The target is a YopX protein domain-containing protein from Gammaproteobacteria, and the sequence used here may represent a single domain of it. Its binding site is formed largely by strands and loops and is rich in aromatic side chains. The binder is a nanobody of 116 residues. All structures and binding effects described here come from computation, and none has been measured.

Target sequence: MQYQLNYENEIRFGPAYYSLEIEGKKVPNFFYGFSRSELLNGRYLVIEEWLTTDYKKGPITRVAIFDLENKLVSRLKVVEKGFVGSFKLNNNIFSYHKNYLAKGKVVESELEWDSIKEWSSIYS

Starting nanobody sequence: QVQLQESGGGLVQPGGSLRLSCAASGDISNIVEYGWYRQSPGKQRELVATIYSNGGTYHVYSVKGRFTISRENAKNAWYLQMNSLKPEDTGVYYCHAVSKSVSESWGQGTQVTVSS

Here is the predicted structure of the unmutated complex.
């Protein structure tokens, strides 16, 4: 299963953002940050999904988990005015960081991987 | 391909200053993120600062106000000015670049030691 990130642009005074293709088809509606991981032998792409590129609102991001084998996606809670990254999976514990740049604060979050039960088609 | 080489590391007393330089060569026209990371003994490599091609910067909290990342617009180089150095800043410092094709490049590292 293949995916590709394509550079789109940079937010004002901030990081670049990318479009995502899975098997040559653009994932619609959202853009993606650099923060990504492949998990469980490359089956899952875990990536920072951007809900907006409007820097006036600040970053609005979330963790998106793509099951590349089944072409499904699960999306975790929205992070207001922050970025997500540092994705890890150890012993069924999925962890990541929420980086609230305006506050200079990093928060570690964890959940059980098996608790991720809401999956939808990537293209719906 | 992008090749990166650090310079400017060394031994310095607490409260001292160092300036790290990263020289880039090769296919450099597509770099969008320019960074510095460090790795202390027994710890994971951690981000220190990033400068973006549009001039924006980010510094981690532990170095904010003491370290400044900069880049010269027409040059293939970026810098980390490190002031008020502390023993906990000791480590190997790596420069880092991310291209538009989402490829990463790393330098070989330069040692910074802060000790009396």
């Amino acid at each position: 299963m293949q995916y590709q990130l394509n550079y789109e642009n940079e937010i004002r005074f901030g990081p670049a953002y990318y479009s995502l293709e899975i098997e040559g088809k653009k994932v619609p509606n959202f853009f993606y940050g650099f923060s990504r991981s492949e998990l469980l032998n490359g089956r899952y792409l875990v990536i920072e999904e951007w809900l907006t590129t409007d820097y006036k609102k600040g970053p609005i991001t979330r963790v998106a988990i793509f099951d590349l084998e089944n072409k499904l996606v699960s999306r975790l809670k929205v992070v207001e005015k922050g970025f997500v990254g540092s994705f890890k999976l150890n012993n069924n514990i999925f962890s990541y960081h929420k980086n609230y740049l305006a506050k200079g604060k990093v928060v570690e979050s964890e959940l059980e991987w098996d608790s991720i039960k809401e999956w939808s088609s990537i293209y719906s | 391909q992008v090749q990166l080489q650090e310079s400017g590391g060394g031994l310095v007393q607490p409260g001292g200053s160092l300036r790290l330089s990263c020289a880039a060569s090769g296919d450099i026209s597509n770099i969008v993120e320019y960074g510095w990371y460090r790795q202390s003994p027994g710890k994971q490599r951690e981000l220190v600062a990033t400068i973006y091609s549009n001039g924006g910067t980010y510094h981690v909290y532990s170095v904010k106000g003491r370290f400044t990342i900069s880049r010269e617009n027409a040059k293939n180089a970026w810098y980390l000015q490190m002031n008020s150095l502390k023993p906990e800043d000791t480590g190997v410092y790596y420069c880092h670049a991310v291209s538009k094709s989402v490829s990463e490049s790393w330098g070989q590292g330069t040692q910074v030691t802060v000790s009396s």

Residues are numbered sequentially along each chain, not by an antibody convention. Initially, the nanobody's CDR2 lies along the target segment from Glu10 to Pro15, CDR3 meets the target's Leu5, Tyr7, Tyr18 and Phe34, and CDR1 also touches Tyr7. Each candidate is built from and compared with the current lead, at first the starting design. Substitutions always refer to the nanobody.

The first candidate combines Y52F in CDR2 with V102K in CDR3. Tyr52 rests against the target's Gly14 and Pro15, and Val102 against its Leu5, Tyr18 and Phe34. Predicted binding is reduced, and no reliable bound arrangement emerges. Lysine may be ill suited to this hydrophobic patch, although its effect cannot be separated from the loss of the tyrosine hydroxyl.

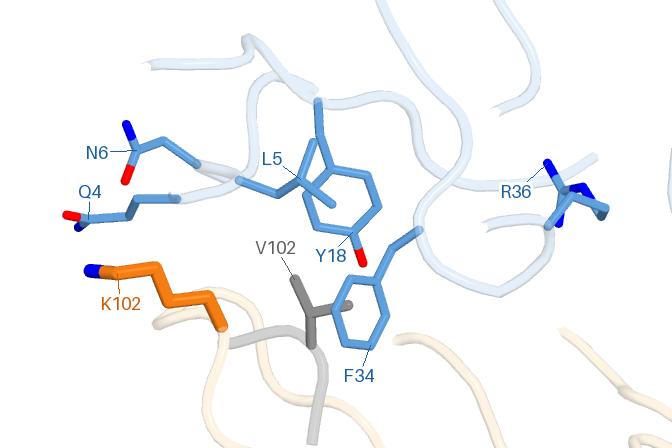
V102K near the target's Leu5, Tyr18 and Phe34, with the old side chain in gray, the new one in orange and target residues in blue. In every panel, a dashed line is a polar contact in that particular model; some don't hold up in repeat predictions, and the text doesn't count them.

The next carries V32F, G56Y and V102S. Val32 in CDR1 contacts the target's Tyr7, Gly56 in CDR2 grazes its Phe13, and Val102 occupies the hydrophobic patch. This combination is expected to reduce affinity, and its placement is uncertain. The added rings may crowd the interface, while serine offers less nonpolar surface than valine.

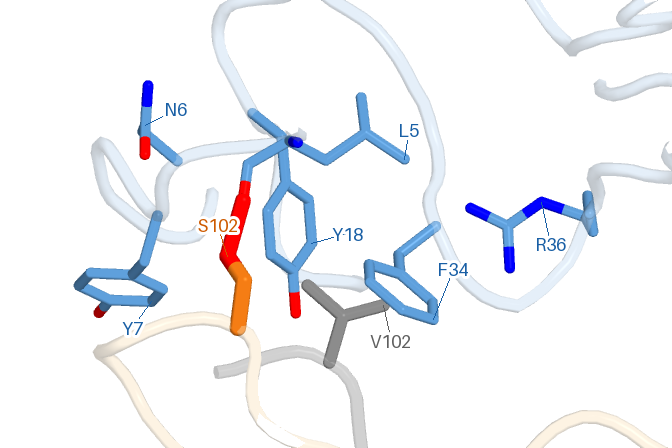
V102S beside the target's Leu5, Tyr18 and Phe34.

Y52D and S53P alter neighbors in CDR2, where Tyr52 covers the target's Gly14 and Pro15 and Ser53 hydrogen-bonds to its Glu10. The candidate is far less likely to bind, by the model, which cannot position it with confidence. Aspartate replaces a ring with a negative charge near Glu10, and proline removes hydrogen-bond donors and restricts the backbone. Either could be responsible.

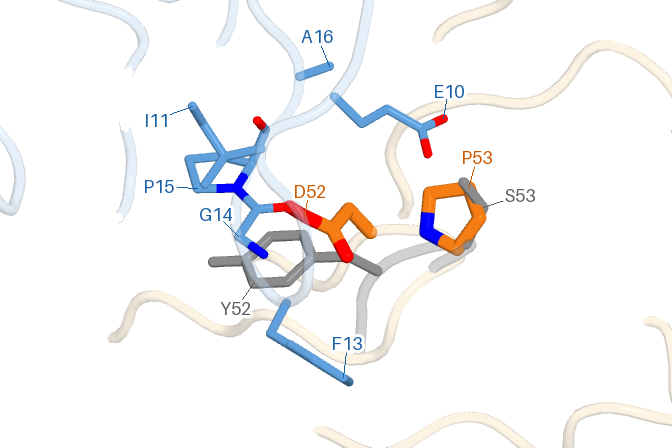
Y52D and S53P with the target's Glu10, Gly14 and Pro15.

Another candidate joins Y52F to V102L and E104S. Besides Tyr52 and Val102, this replaces Glu104, a CDR3 residue lying against the target's Phe34. Predicted binding is greatly reduced, with no dependable complex to inspect. Leucine is hydrophobic like valine but reaches farther, so shape may matter here, though the three substitutions are not resolved from one another.

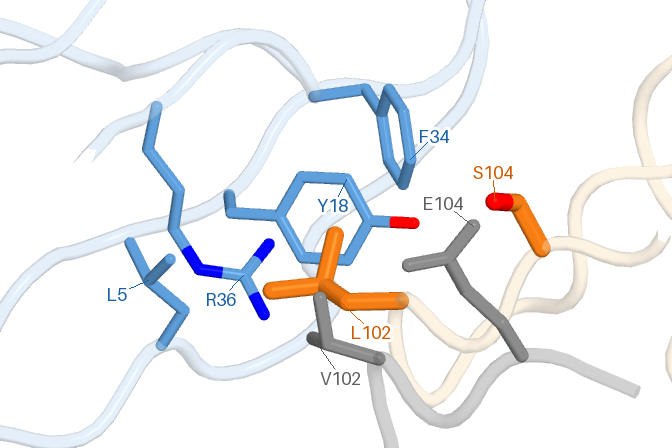
V102L and E104S near the target's Leu5, Tyr18 and Phe34.

V102T is then paired with E104S, again replacing two residues that touch the target's Phe34. Predicted binding is essentially unchanged, and the starting design remains the current lead. Thr102, branched like valine, still meets the target's Leu5, Tyr18 and Phe34, whereas Ser104 makes no lasting contact. The nanobody shifts, losing Val32's contact with Tyr7 and the hydrogen bonds that Ser53 and the Asn54 backbone made to Glu10. These interactions appear dispensable in this arrangement.

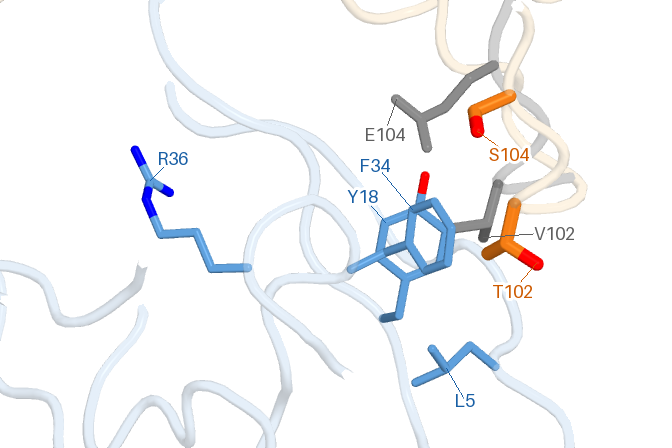
V102T and E104S with the target's Leu5, Tyr18 and Phe34.

V32L and V98W enlarge two valines, Val32 beside the target's Tyr7 and Val98 of CDR3 beside its Phe34. The pair is expected to reduce affinity and yields no trustworthy binding geometry. Extra hydrophobic bulk helps only where there is room, and one or both positions may lack it.

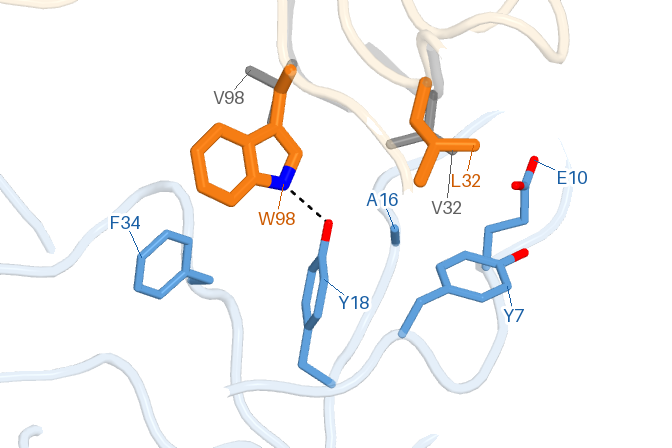
V32L and V98W among the target's Tyr7, Ala16 and Phe34.

The following candidate introduces V32R and S99F. Val32 touches the target's Tyr7, while Ser99 in CDR3 has no consistent partner. Predicted binding falls sharply, and the nanobody's position is unresolved. A long, charged arginine may fit poorly where a compact valine sat, but the phenylalanine could also disturb CDR3.

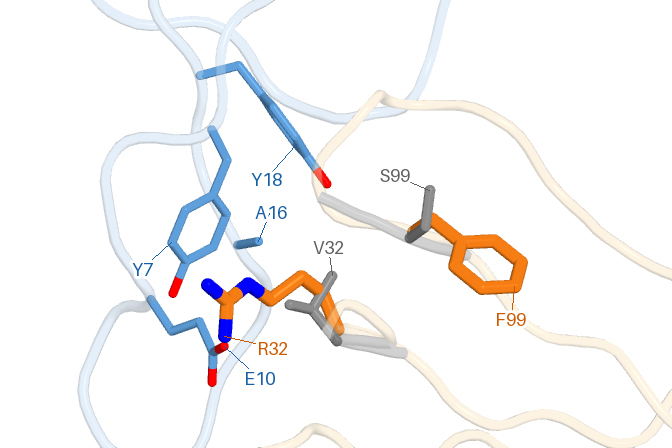
V32R and S99F, overlaid on the earlier design's pose, near the target's Tyr7, Glu10 and Tyr18.

Y58M and S99R change Tyr58 of CDR2, which leans on the target's helical Leu101, and the unengaged Ser99. Predicted binding is improved, and this candidate becomes the current lead. Met58 keeps the Leu101 contact, while Arg99 only brushes the target's Tyr18. Elsewhere, Val32 moves from Tyr7 to the target's Ala16, and the nanobody's Gln44 and Tyr61 reach Lys88 and Gly104, respectively. Ser53 and the Asn54 backbone lose their hydrogen bonds to Glu10. Flexible methionine may let the nanobody settle differently, though either substitution could drive the gain.

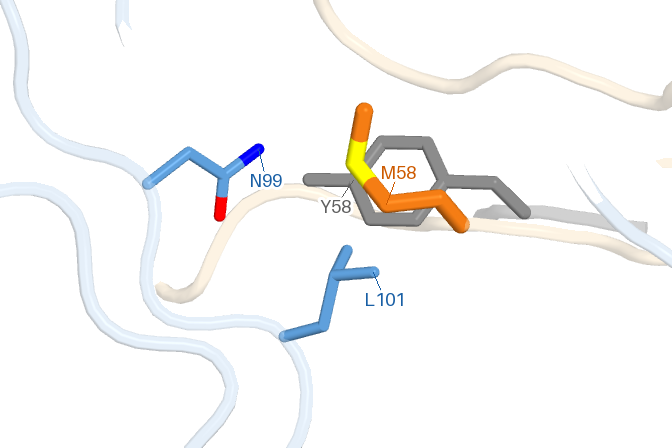
Y58M beside the target's Asn99 and Leu101.

On this background, Y52E and S53P replace Tyr52, still against the target's Gly14 and Pro15, and Ser53, now only marginally in contact with its Glu10. The candidate is expected to reduce affinity severely, and no convincing complex forms. Because Ser53 had no hydrogen bond to the target left to lose, the missing ring, the added charge or proline's rigidity are more plausible causes.

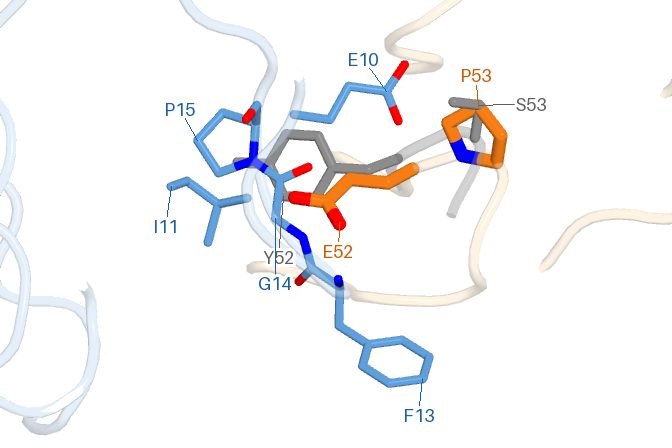
Y52E and S53P, superimposed on the earlier design's pose, with the target's Glu10, Gly14 and Pro15.

V32R returns alongside G56I. Val32 now sits against the target's Ala16, and Gly56 remains at the edge of its Phe13. By the model, binding becomes much less likely, with no well-defined placement. Arginine at position 32 has now fared badly with two different partners, suggesting a poor fit, although isoleucine may also strain a loop that relies on glycine's flexibility.

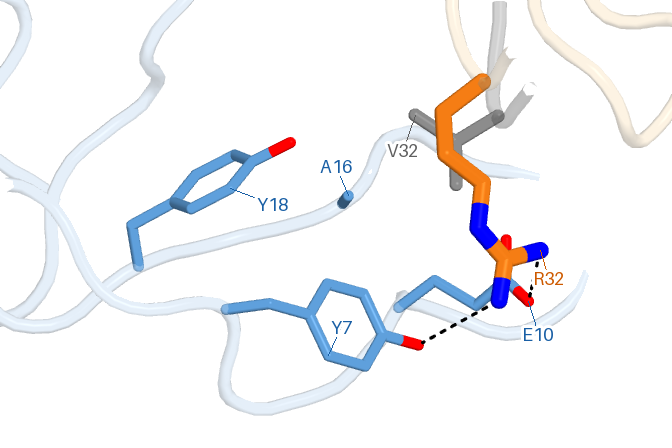
V32R near the target's Tyr7, Glu10 and Ala16.

S101D and V102P modify CDR3. Ser101 has no steady partner, whereas Val102 meets the target's Leu5, Tyr18 and Phe34 and forms a backbone hydrogen bond to its Arg36. The pair is expected to enhance affinity and is carried into the current lead. Pro102 preserves the hydrophobic contacts without that hydrogen bond, and Asp101 lightly touches Leu5. Proline may stiffen the loop while supplying a compact nonpolar surface, but a contribution from aspartate cannot be excluded.

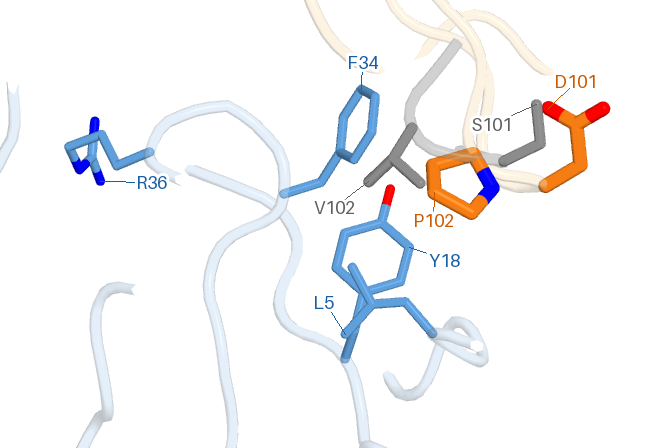
V102P and S101D with the target's Leu5, Tyr18, Phe34 and Arg36.

N54Y and G56E turn to CDR2. Asn54 hydrogen-bonds to the target backbone at Ile11 and Gly14 and lies against Phe13, which Gly56 just reaches. Predicted binding is reduced. Glu56 does gain closer contact with Phe13, but Tyr54 merely skims Glu10 and Phe13, and the hydrogen bonds disappear. Tyrosine is probably too long to place its polar group against the target's exposed backbone.

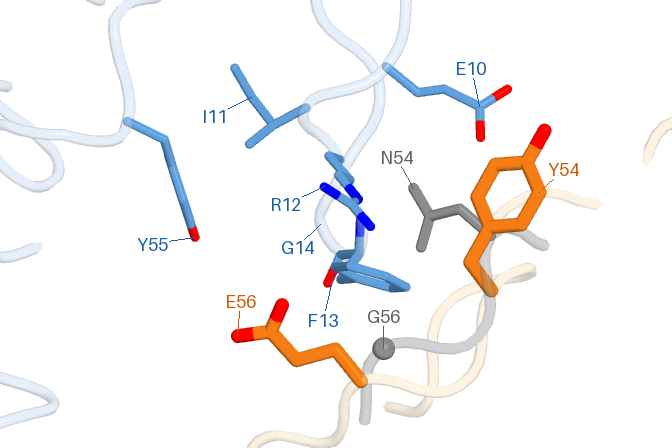
N54Y and G56E along the target's Glu10, Ile11, Phe13 and Gly14.

Y52W and K100E replace Tyr52, over the target's Gly14 and Pro15, and Lys100 of CDR3, against its Tyr7. A large loss of affinity is predicted, and the bound orientation is indeterminate. Tryptophan may be too wide for the site, or the charge reversal may be unfavorable near the target's Glu10.

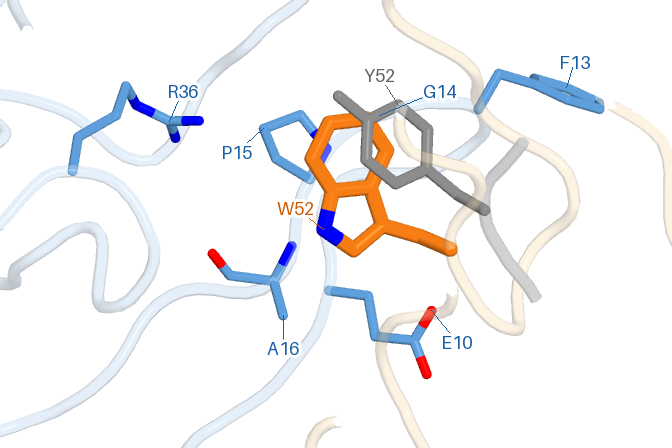
Y52W beside the target's Phe13, Gly14 and Pro15.

N54S and V98S shorten Asn54, with its hydrogen bonds to the target backbone, and Val98, which touches the target's Phe34. The model finds binding about as likely as before, so the current lead stands. Ser54 hydrogen-bonds to the backbone of Ile11, Phe13 and Gly14 and stays against Phe13, while Ser98 makes only faint contact with Phe34 and Ser35. The nanobody's Arg99 gains a backbone hydrogen bond to Tyr18, and Lys100 a salt bridge with Glu10. These polar gains may offset the weaker hydrophobic contact.

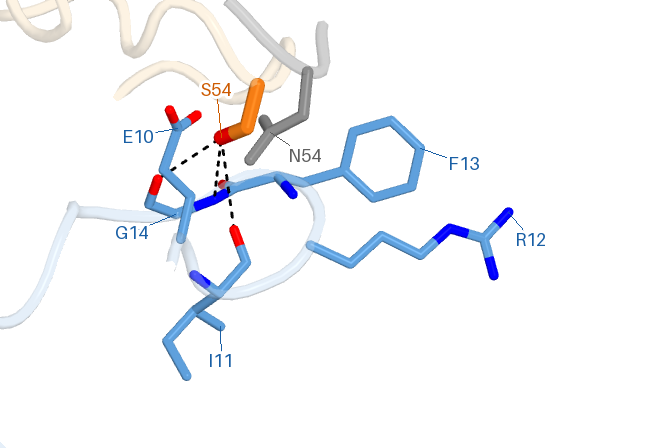
N54S with the target's Ile11, Phe13 and Gly14.

Y52T and P102F remove the ring covering the target's Gly14 and Pro15 and enlarge the residue facing its Leu5, Tyr18 and Phe34. Predicted binding is markedly reduced, and no credible arrangement is found. Threonine may cover too little surface, and phenylalanine may overfill the patch while freeing the loop from proline's constraint.

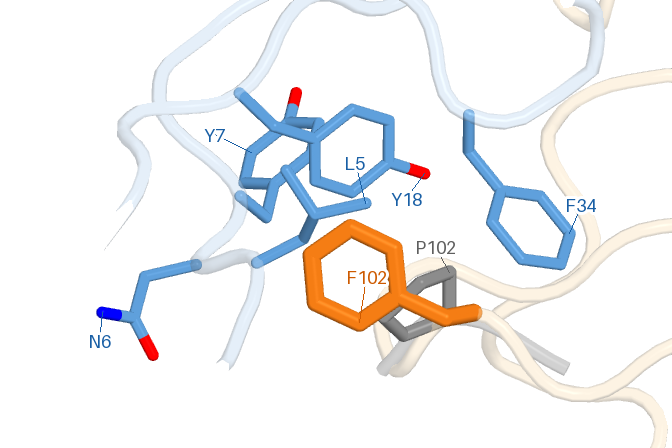
P102F, overlaid on the earlier design's pose, near the target's Leu5, Tyr18 and Phe34.

Y52F, S53E and N54T rewrite consecutive CDR2 residues. Tyr52 lies on the target's Gly14 and Pro15, Ser53 grazes its Glu10, and Asn54 bonds to its backbone beside Phe13. Predicted binding is improved, making this the current lead. Phe52 retains tyrosine's contacts, and Glu53 remains peripheral. Thr54 keeps the hydrogen bond to Gly14, loses that to Ile11, and nestles against Glu10 and Phe13. The nanobody's Val32 also gains contact with Glu10, Met58 reaches Phe83, and Lys64 replaces Tyr61 at Gly104. Threonine's pairing of hydroxyl and methyl groups may suit this site, though no substitution is isolated. The earlier losses involving Y52F may therefore reflect its companions or its background.

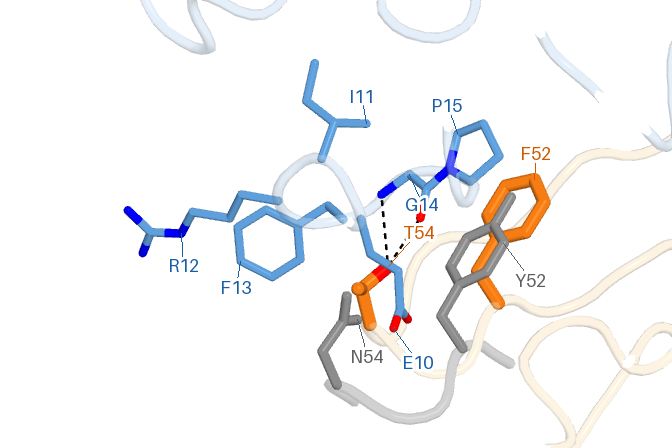
N54T and Y52F with the target's Glu10, Phe13, Gly14 and Pro15.

This candidate is the best overall, carrying Y52F, S53E, N54T, Y58M, S99R, S101D and V102P. Its predicted binding is far better than that of the starting design, although the modelled interface is only moderately certain.

Final nanobody sequence: QVQLQESGGGLVQPGGSLRLSCAASGDISNIVEYGWYRQSPGKQRELVATIFETGGTMHVYSVKGRFTISRENAKNAWYLQMNSLKPEDTGVYYCHAVRKDPSESWGQGTQVTVSS

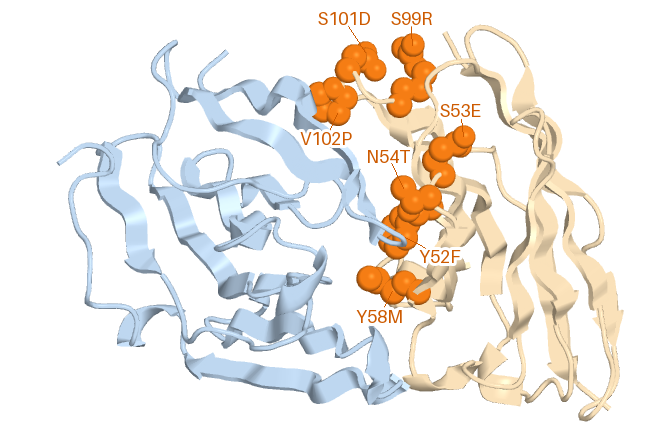
The final complex, with the target in pale blue, the nanobody in pale orange and side chains that differ from the start as orange spheres.

The predictions favor a binder that engages two main regions of this target. Along Glu10 to Pro15, they favor a six-membered aromatic ring at nanobody position 52 and a small hydrogen-bonding residue at 54, such as threonine, serine or asparagine. At the patch of Leu5, Tyr18 and Phe34, they favor a compact residue at 102, with proline in the best design and valine or threonine also accommodated. Supporting contacts come from the nanobody's Met58 against Phe83, Asn99 and Leu101, its Lys100 at Tyr7 and Tyr18, its Val98 and Glu104 at Phe34, and a hydrogen bond from its Glu33 to Ser35.

The predictions also favor keeping Val32 and Gly56. They weigh against acidic, small or oversized residues at 52, proline at 53, bulky rings at 54, 98 or 99, charge reversal at 100, and lysine, serine, leucine or phenylalanine at 102. Because every substitution was made alongside others, these preferences remain inferences, but together they suggest that close fit matters more on this surface than added bulk.